# Point mutations in a nanobody against an Erwinia type III secretion system protein

The target is a type III secretion system protein from Erwinia, possibly one domain of it, and the binder is a nanobody. Both chains are numbered sequentially.

Target: MIRVDSQRAFLAAWLRGEACSWCDPVGHELRFYTQSGPTLQLLPAPFSSFRLREALMRRFLAPGRYEGCYLSATPEGAPLLMLQLTGSEVPQDAIGTLYSLADMA

Starting nanobody: QVQLQESGGGLVQAGGSLRLSCAASGNSSLLSYVGWYRQAPGKEREFVAAIGGGDITEYADSVKGRFTISRDNAKNTVYLQMNSLKPEDTAVYYCASRFGEYWGQGTQVTVSS

The two are predicted to dock like this:
């Protein structure tokens, strides 16, 4: 997985189908990979304002908006937000969906 | 079944043009993301161009300014317009959907000097 230093480079690698990661200026990490199906992943920054129960409620109250989204955790218990990609997404909108689910736009 | 079909390959003089087509049958959603790849004899397959949702595009540096990818949703077809062709563009060109899960059989492009 290559680490890139801009959102533009992240989107370019995504469109090339290359596994990649990018840390935004706040410290939130986006990852794209295809190994078990194309997936976008958001790892909120350490000590961020992320609230798991609120994210779960947002998903429950807007199931169409967050279709394909699910929450997971690292082995250390840090939250991971995941979106299963179909290929029809506008990449910036898919990123916005995960940020919205995490309330970090 | 799921099928991708490339067409439009052939023999062309350097500086010439070709338009490749990638058509899907059996599943219209296959063209939501389409990548074009190419493989020359004795070389690894390399990325050429892709079109994704919202018609967002990406090109390999070696083809920028010469190749244009586009989509016609009414015909369920993606096109790769190849201009200013060079002998190093000679390869079998493949279209792929879902980030490489579905591939066409390939179409030969040969550019003579």
């Amino acid at each position: 997985m290559i680490r890139v230093d801009s959102q533009r480079a992240f989107l370019a690698a995504w469109l090339r189908g290359e596994a990649c990661s990018w840390c935004d200026p706040v410290g939130h990490e986006l990852r794209f990979y295809t190994q078990s199906g194309p997936t976008l992943q958001l790892l909120p920054a350490p000590f961020s304002s992320f609230r798991l129960r609120e994210a779960l409620m947002r998903r429950f109250l807007a199931p169409g908006r967050y279709e394909g989204c699910y929450l997971s955790a690292t082995p250390e218990g840090a939250p991971l937000l995941m979106l299963q990609l179909t290929g029809s997404e506008v990449p910036q909108d898919a990123i916005g969906t995960l940020y919205s689910l995490a309330d970090m736009a | 079944q799921v099928q991708l079909q490339e067409s439009g390959g052939g023999l062309v003089q350097a500086g010439g043009s070709l338009r490749l087509s990638c058509a899907a049958s059996g599943n219209s959603s296959l063209l939501s993301y389409v990548g074009w790849y190419r493989q020359a004899p004795g070389k690894e397959r390399e990325f050429v161009a892709a079109i994704g949702g919202g018609d967002i595009t990406e090109y390999a540096d070696s083809v920028k300014g010469r190749f244009t990818i586009s989509r016609d949703n009414a015909k369920n077809t993606v096109y790769l317009q190849m201009n200013s062709l060079k002998p190093e563009d000679t390869a079998v060109y493949y279209c792929a959907s879902r980030f490489g899960e579905y591939w066409g059989q390939g179409t030969q492009v040969t550019v003579s000097s």

The structures and every effect described here are computed, judged from the modelled binding interface, and not measured in a lab.

## 1. G54A

The starting nanobody is the current lead. G54 sits in CDR2 and makes only marginal contact with the target's V90. This mutation adds a single methyl group.

From what the model says, G54A likely diminishes binding, and by a wide margin. The prediction no longer settles on a trustworthy placement, so there are no new contacts to read. The old ones don't explain the size of the drop either, since G54 was hardly touching anything. The lead is unchanged.

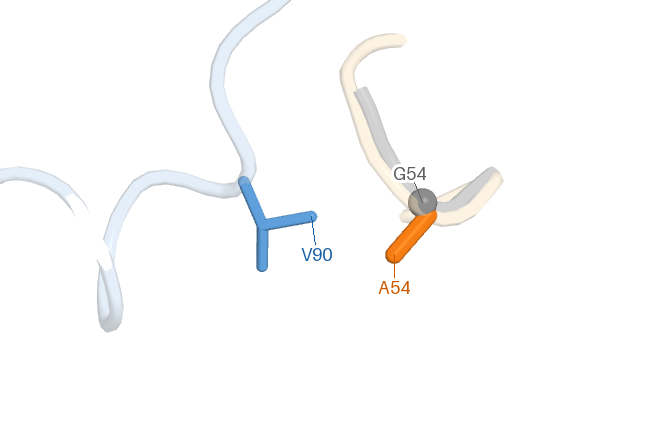
G54A in CDR2 beside the target's V90, with the old side chain gray, the new one orange and the target blue; the mutant is laid onto the earlier pose. In every panel, a dashed line is a polar contact in that particular model; a bond that most other predictions lack is treated as absent in the text.

## 2. F99E

F99 is in CDR3. Its ring packs against the target's W14, F32, T34 and P38, a mostly hydrophobic patch. The mutation swaps that ring for a negatively charged carboxylate.

Relative to the current lead, F99E makes the predicted interaction with the target much weaker. Again the model gives no reliable pose. The likely reason is that a charged side chain is a poor match for a greasy, aromatic surface. The starting design stays in front.

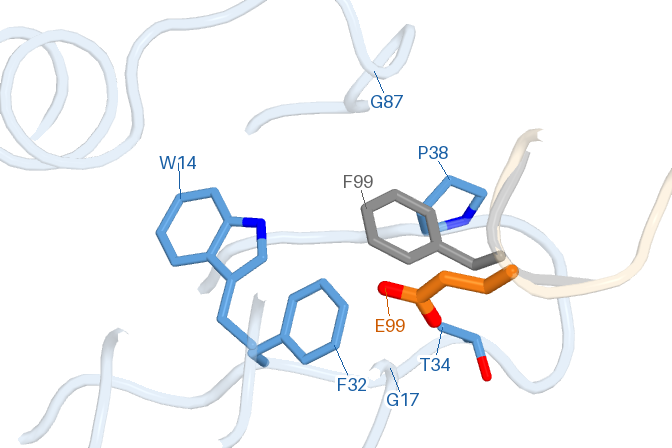
F99E laid onto the earlier pose, near the target's W14, F32, T34 and P38.

## 3. I56W

I56, in CDR2, packs on the target's L15 and P91. Tryptophan keeps the position hydrophobic but makes it much bulkier.

The I56W mutant's engagement with the target likely fades, though the interface can still be modelled. W56 touches L11, L15 and Q92 and no longer packs on P91. The larger ring probably fits this spot less neatly than isoleucine does. The lead doesn't change.

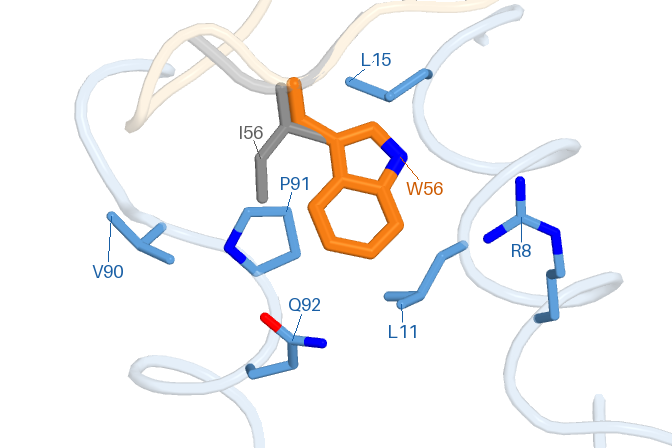
I56W in CDR2, with the target's L11, L15, P91 and Q92 nearby.

## 4. G52A

G52 is another CDR2 glycine, just grazing the target's L15. The mutation gives it a methyl group.

With G52A, predicted binding improves. A52 now packs on both L15 and P91, while F99 gives up its contact with T34. A small nonpolar group facing a leucine and a proline is a plausible source of the gain. G52A is carried forward as the current lead.

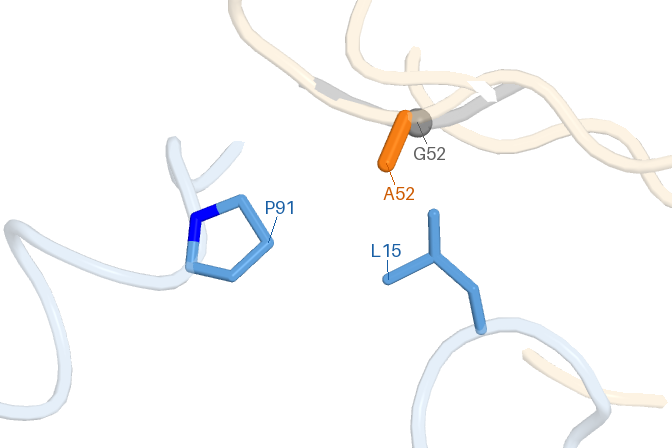
G52A in CDR2 against the target's L15 and P91.

## 5. S32G/G54R

S32, in CDR1, packs on the target's S88. G54 lies close to V90 without really engaging it. This mutant strips the side chain from position 32 and puts a long, positively charged one at position 54.

Summary for S32G/G54R: a large predicted setback. No dependable pose comes out, so the contacts can't say why. The two mutations arrive together and can't be separated, although position 54 also tolerated alanine badly in the starting design. G52A remains the lead.

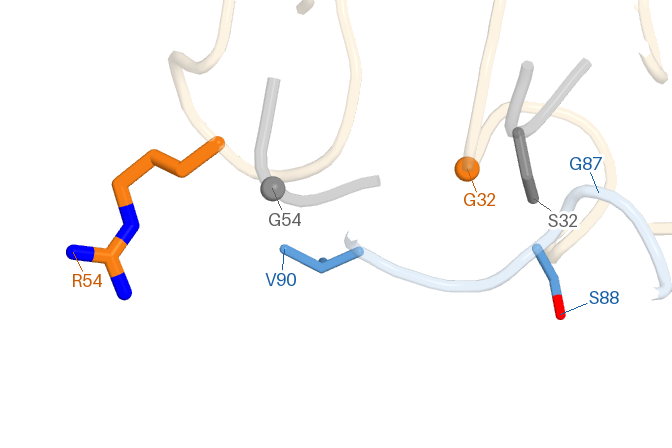
S32G/G54R near the target's G87, S88 and V90.

## 6. G53M

G53 sits between the last two glycine and alanine positions discussed, in CDR2. It runs close to the target's G87, S88, E89, V90 and P91 but makes only slight contact. Methionine adds a long, flexible, nonpolar chain.

G53M seems to diminish predicted affinity sharply. That happens even though M53 packs on S88, E89 and V90, so more contact doesn't mean a better interface here. The likely problem is bulk in a place where the loop already runs close to the target. The lead is kept.

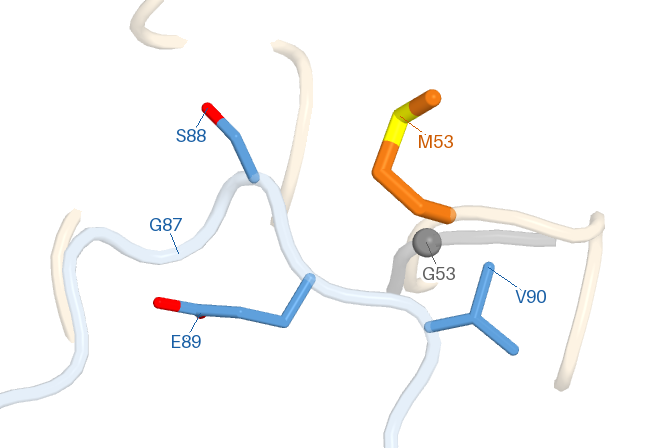
G53M in CDR2 alongside the target's S88, E89 and V90.

## 7. F99W

Back to CDR3. In the current lead, F99 packs on the target's W14, F32 and P38. Tryptophan is still aromatic but larger, and it carries an NH group that can hydrogen-bond.

From what the model says, F99W likely enhances binding. W99 packs on W14, G17, F32, T34, P38, L85 and G87, and its side chain hydrogen-bonds to the backbone of W14. The broader aromatic surface probably fills this patch better. The lead now carries G52A and F99W.

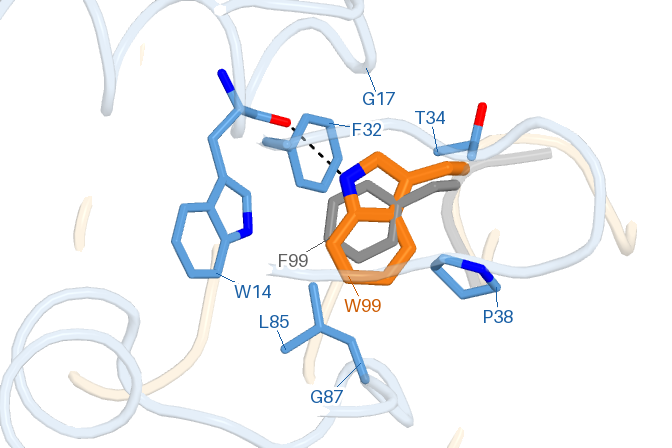
F99W in CDR3 among the target's W14, F32, T34, P38 and L85.

## 8. A50V

A50 is at the start of CDR2 and packs on the target's L15. Valine is a modest step up in size with the same nonpolar character.

Relative to the current lead, A50V makes the predicted interaction with the target much weaker. V50 still packs on L15, and Y33 gains a side-chain hydrogen bond to the backbone of W14. But A52 loses L15 and P91, and I56 loses L15. The extra bulk likely pushes its neighbors out of place. The lead stands.

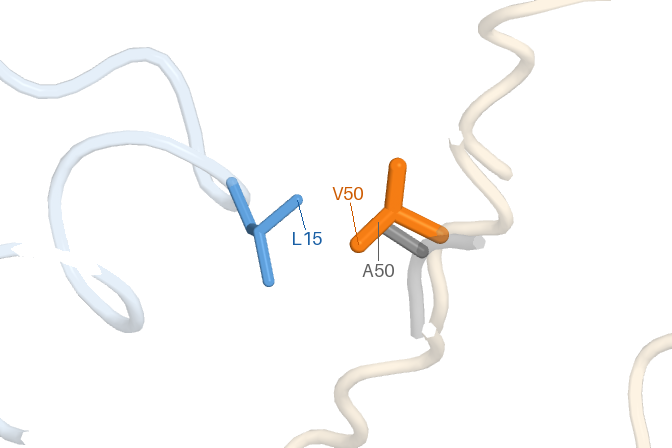
A50V in CDR2 facing the target's L15.

## 9. S32K/Y33L

Both positions are in CDR1. S32 packs on the target's S88. Y33 packs on L15 and G87, and its side chain hydrogen-bonds to the backbone of L15. The mutant brings in a positive charge at 32 and trades the tyrosine for a smaller, purely nonpolar leucine.

The S32K/Y33L mutant's engagement with the target likely intensifies. K32 still packs on S88, while L33 keeps only G87. On paper that is a loss of contacts, so they don't explain the gain, and neither mutation can claim it alone. Both join the lead, alongside G52A and F99W.

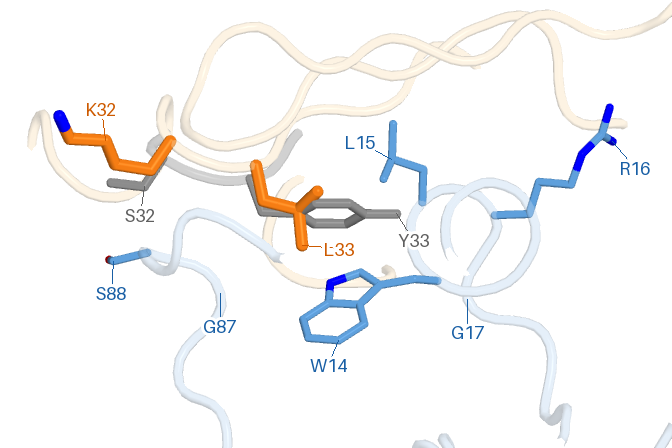
S32K/Y33L in CDR1, with the target's L15, G87 and S88 nearby.

## 10. R98K

R98 is next to W99 in CDR3. Its side chain hydrogen-bonds to the backbone of the target's T86. Lysine keeps the positive charge on a different head group.

With R98K, predicted binding holds about steady. K98 only brushes T86, and the hydrogen bond is gone, so that bond is probably not carrying much of the interface. With no clear gain, the mutation isn't adopted.

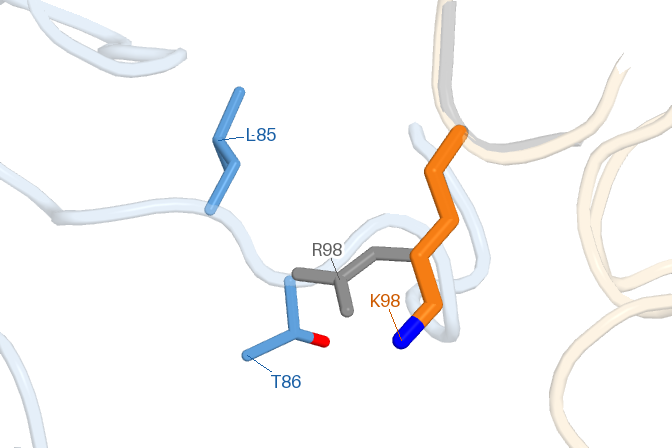
R98K in CDR3 by the target's L85 and T86.

## 11. S29T/E58D

S29, in CDR1, makes slight contact with the target's S88. E58, in CDR2, packs on A12, L15 and R16 and forms a salt bridge with R16. Threonine adds a methyl group at 29, and aspartate shortens the acid at 58.

Summary for S29T/E58D: a roughly neutral change, as predicted. T29 is as peripheral as S29 was. D58 keeps the salt bridge and its packing on A12 and L15. Retaining the negative charge opposite R16 is the likely reason little changes. The lead stays as it is.

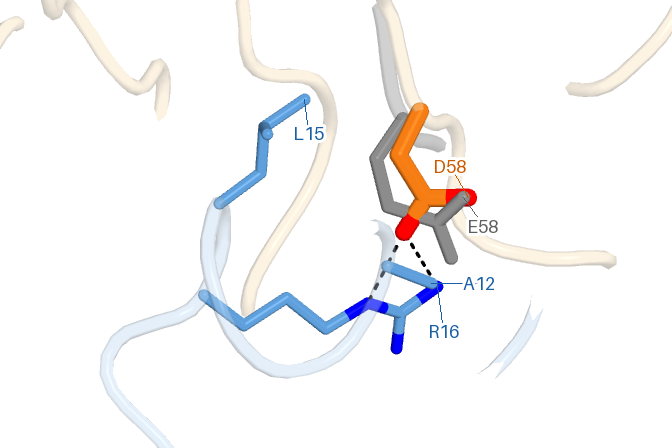
E58D in CDR2 with the target's A12, L15 and R16.

## 12. I56L/W99H

I56 packs on the target's L15, P91 and Q92. W99 has the broad contacts described above, from W14 to G87, plus its hydrogen bond to the backbone of W14. The mutant reshapes the first side chain slightly and replaces the second with a smaller, more polar ring.

I56L/W99H seems to diminish predicted affinity severely. L56 packs on L11, L15 and P91. H99 holds only W14, F32 and T34, and the hydrogen bond is lost. The shrunken CDR3 contact is the likelier cause, but this mutant alone can't prove it. The lead is retained.

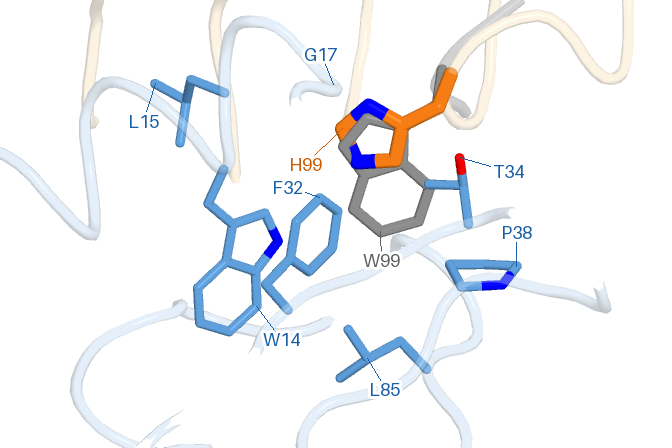
W99H in CDR3, with the target's W14, F32, T34, P38 and L85.

## 13. A50M/G53A

A50 packs on the target's L15, and G53 sits lightly against E89, V90 and P91. Both CDR2 positions get larger side chains, one much longer and one by just a methyl.

From what the model says, A50M/G53A likely diminishes binding by a large amount. M50 still reaches L15 and A53 now packs on V90, but A52 and I56 both lose L15. As with A50V, added bulk probably disturbs the neighbors, though the share of each mutation is unknown. The lead is unchanged.

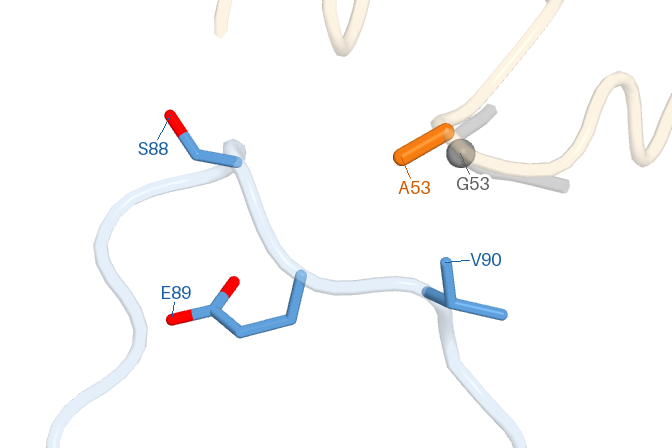
G53A in CDR2 near the target's S88, E89 and V90.

## 14. I56L

This is the CDR2 half of the I56L/W99H mutant, tested alone. I56 packs on the target's L15, P91 and Q92, and leucine has the same size with a different branching.

Relative to the current lead, I56L makes the predicted interaction with the target neither clearly stronger nor weaker. L56 swaps Q92 for L11 and keeps L15 and P91, so the nonpolar contact is largely preserved. This also suggests that W99H caused most of the earlier loss. The lead keeps I56.

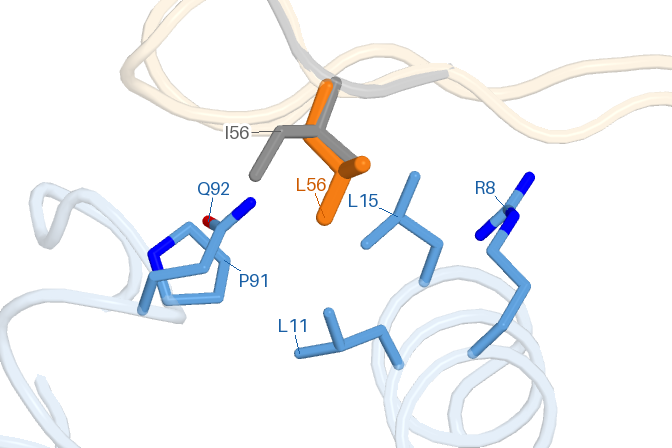
I56L in CDR2 with the target's L11, L15, P91 and Q92.

## 15. L33Y/A52G

This mutant restores the starting residues at two positions. L33 packs on the target's G87, and A52 packs on L15 and P91.

The L33Y/A52G mutant's engagement with the target likely fades, and heavily. Y33 regains its hydrogen bond to the backbone of L15 and packs on L15 and G87, but G52 merely grazes L15. Losing the alanine's nonpolar contact fits the earlier gain from G52A, yet the pair doesn't show how much each reversal costs. The lead holds.

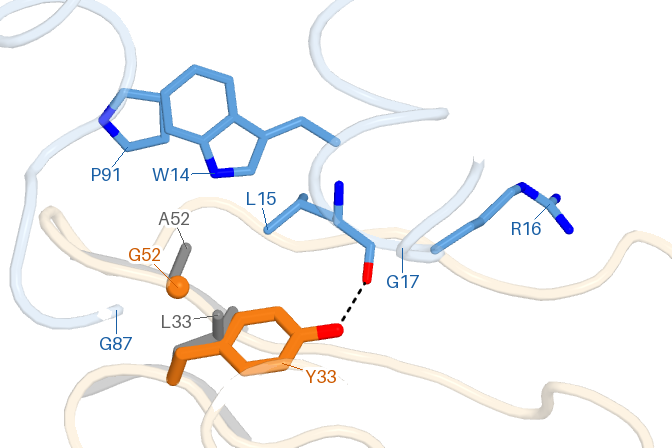
L33Y/A52G near the target's L15, G87 and P91.

## 16. W99F

W99 packs on the target's W14, G17, F32, T34, P38, L85 and G87 and hydrogen-bonds to the backbone of W14. Phenylalanine keeps an aromatic ring but is smaller and can't form that bond.

With W99F, predicted binding weakens. F99 retains most of the packing but loses G17 and the hydrogen bond, and R98 lets go of the T86 backbone. Since R98K was near neutral, the smaller, fully nonpolar ring is the likelier cause. W99 stays in the lead.

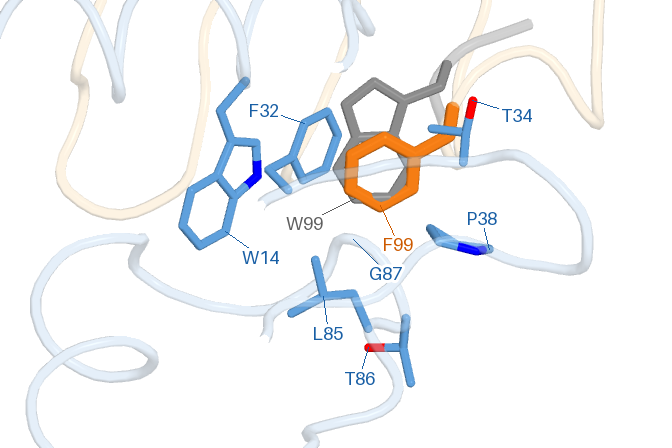
W99F in CDR3 among the target's W14, F32, P38, L85 and G87.

## 17. K32L/W99I

K32 packs on the target's S88, and W99 fills the CDR3 contact just described. Both become aliphatic, so the mutant loses a positive charge and an aromatic ring.

Summary for K32L/W99I: a large predicted setback. The nanobody is modelled in a different pose, where neither L32 nor I99 keeps a lasting contact with the target. Loss of the tryptophan's broad surface is a likely contributor, but the two mutations aren't separated. The lead is not replaced.

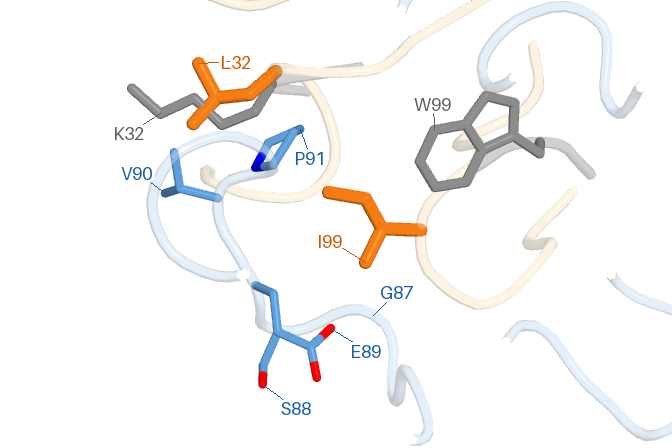
K32L/W99I, with the old binder laid onto the new pose, near the target's G87, S88, V90 and P91.

## The best design and what this target wants

The overall best carries S32K, Y33L, G52A and F99W, and is predicted to bind far better than the starting nanobody.

Final nanobody: QVQLQESGGGLVQAGGSLRLSCAASGNSSLLKLVGWYRQAPGKEREFVAAIAGGDITEYADSVKGRFTISRDNAKNTVYLQMNSLKPEDTAVYYCASRWGEYWGQGTQVTVSS

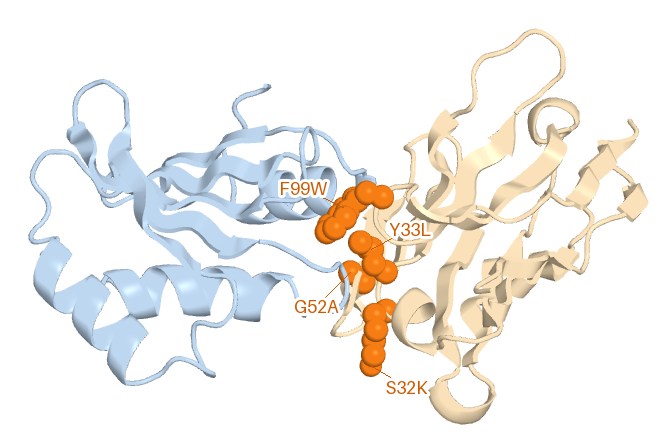
The whole final complex, target pale blue and binder pale orange, with the side chains that differ from the start as orange spheres.

The predictions favor a large aromatic at position 99, set against the target's W14, F32, T34 and P38. Tryptophan beats phenylalanine in both backgrounds tried, and glutamate does badly. Histidine and isoleucine also do badly, though each came with a second mutation.

CDR2 wants small or medium nonpolar groups against L15 and P91: alanine at 50 and 52, and isoleucine or leucine at 56, but not tryptophan. Avoid bulk at 50. Glycine is the safest choice at 53 and 54, where every replacement tried fared much worse, though some came in pairs.

At 58, keep an acid facing the target's R16; glutamate and aspartate look about equal, with the caveat that aspartate was tested alongside S29T. Position 98 accepts arginine or lysine. In CDR1, lysine at 32 with leucine at 33 is favored as a pair, for reasons the contacts don't reveal.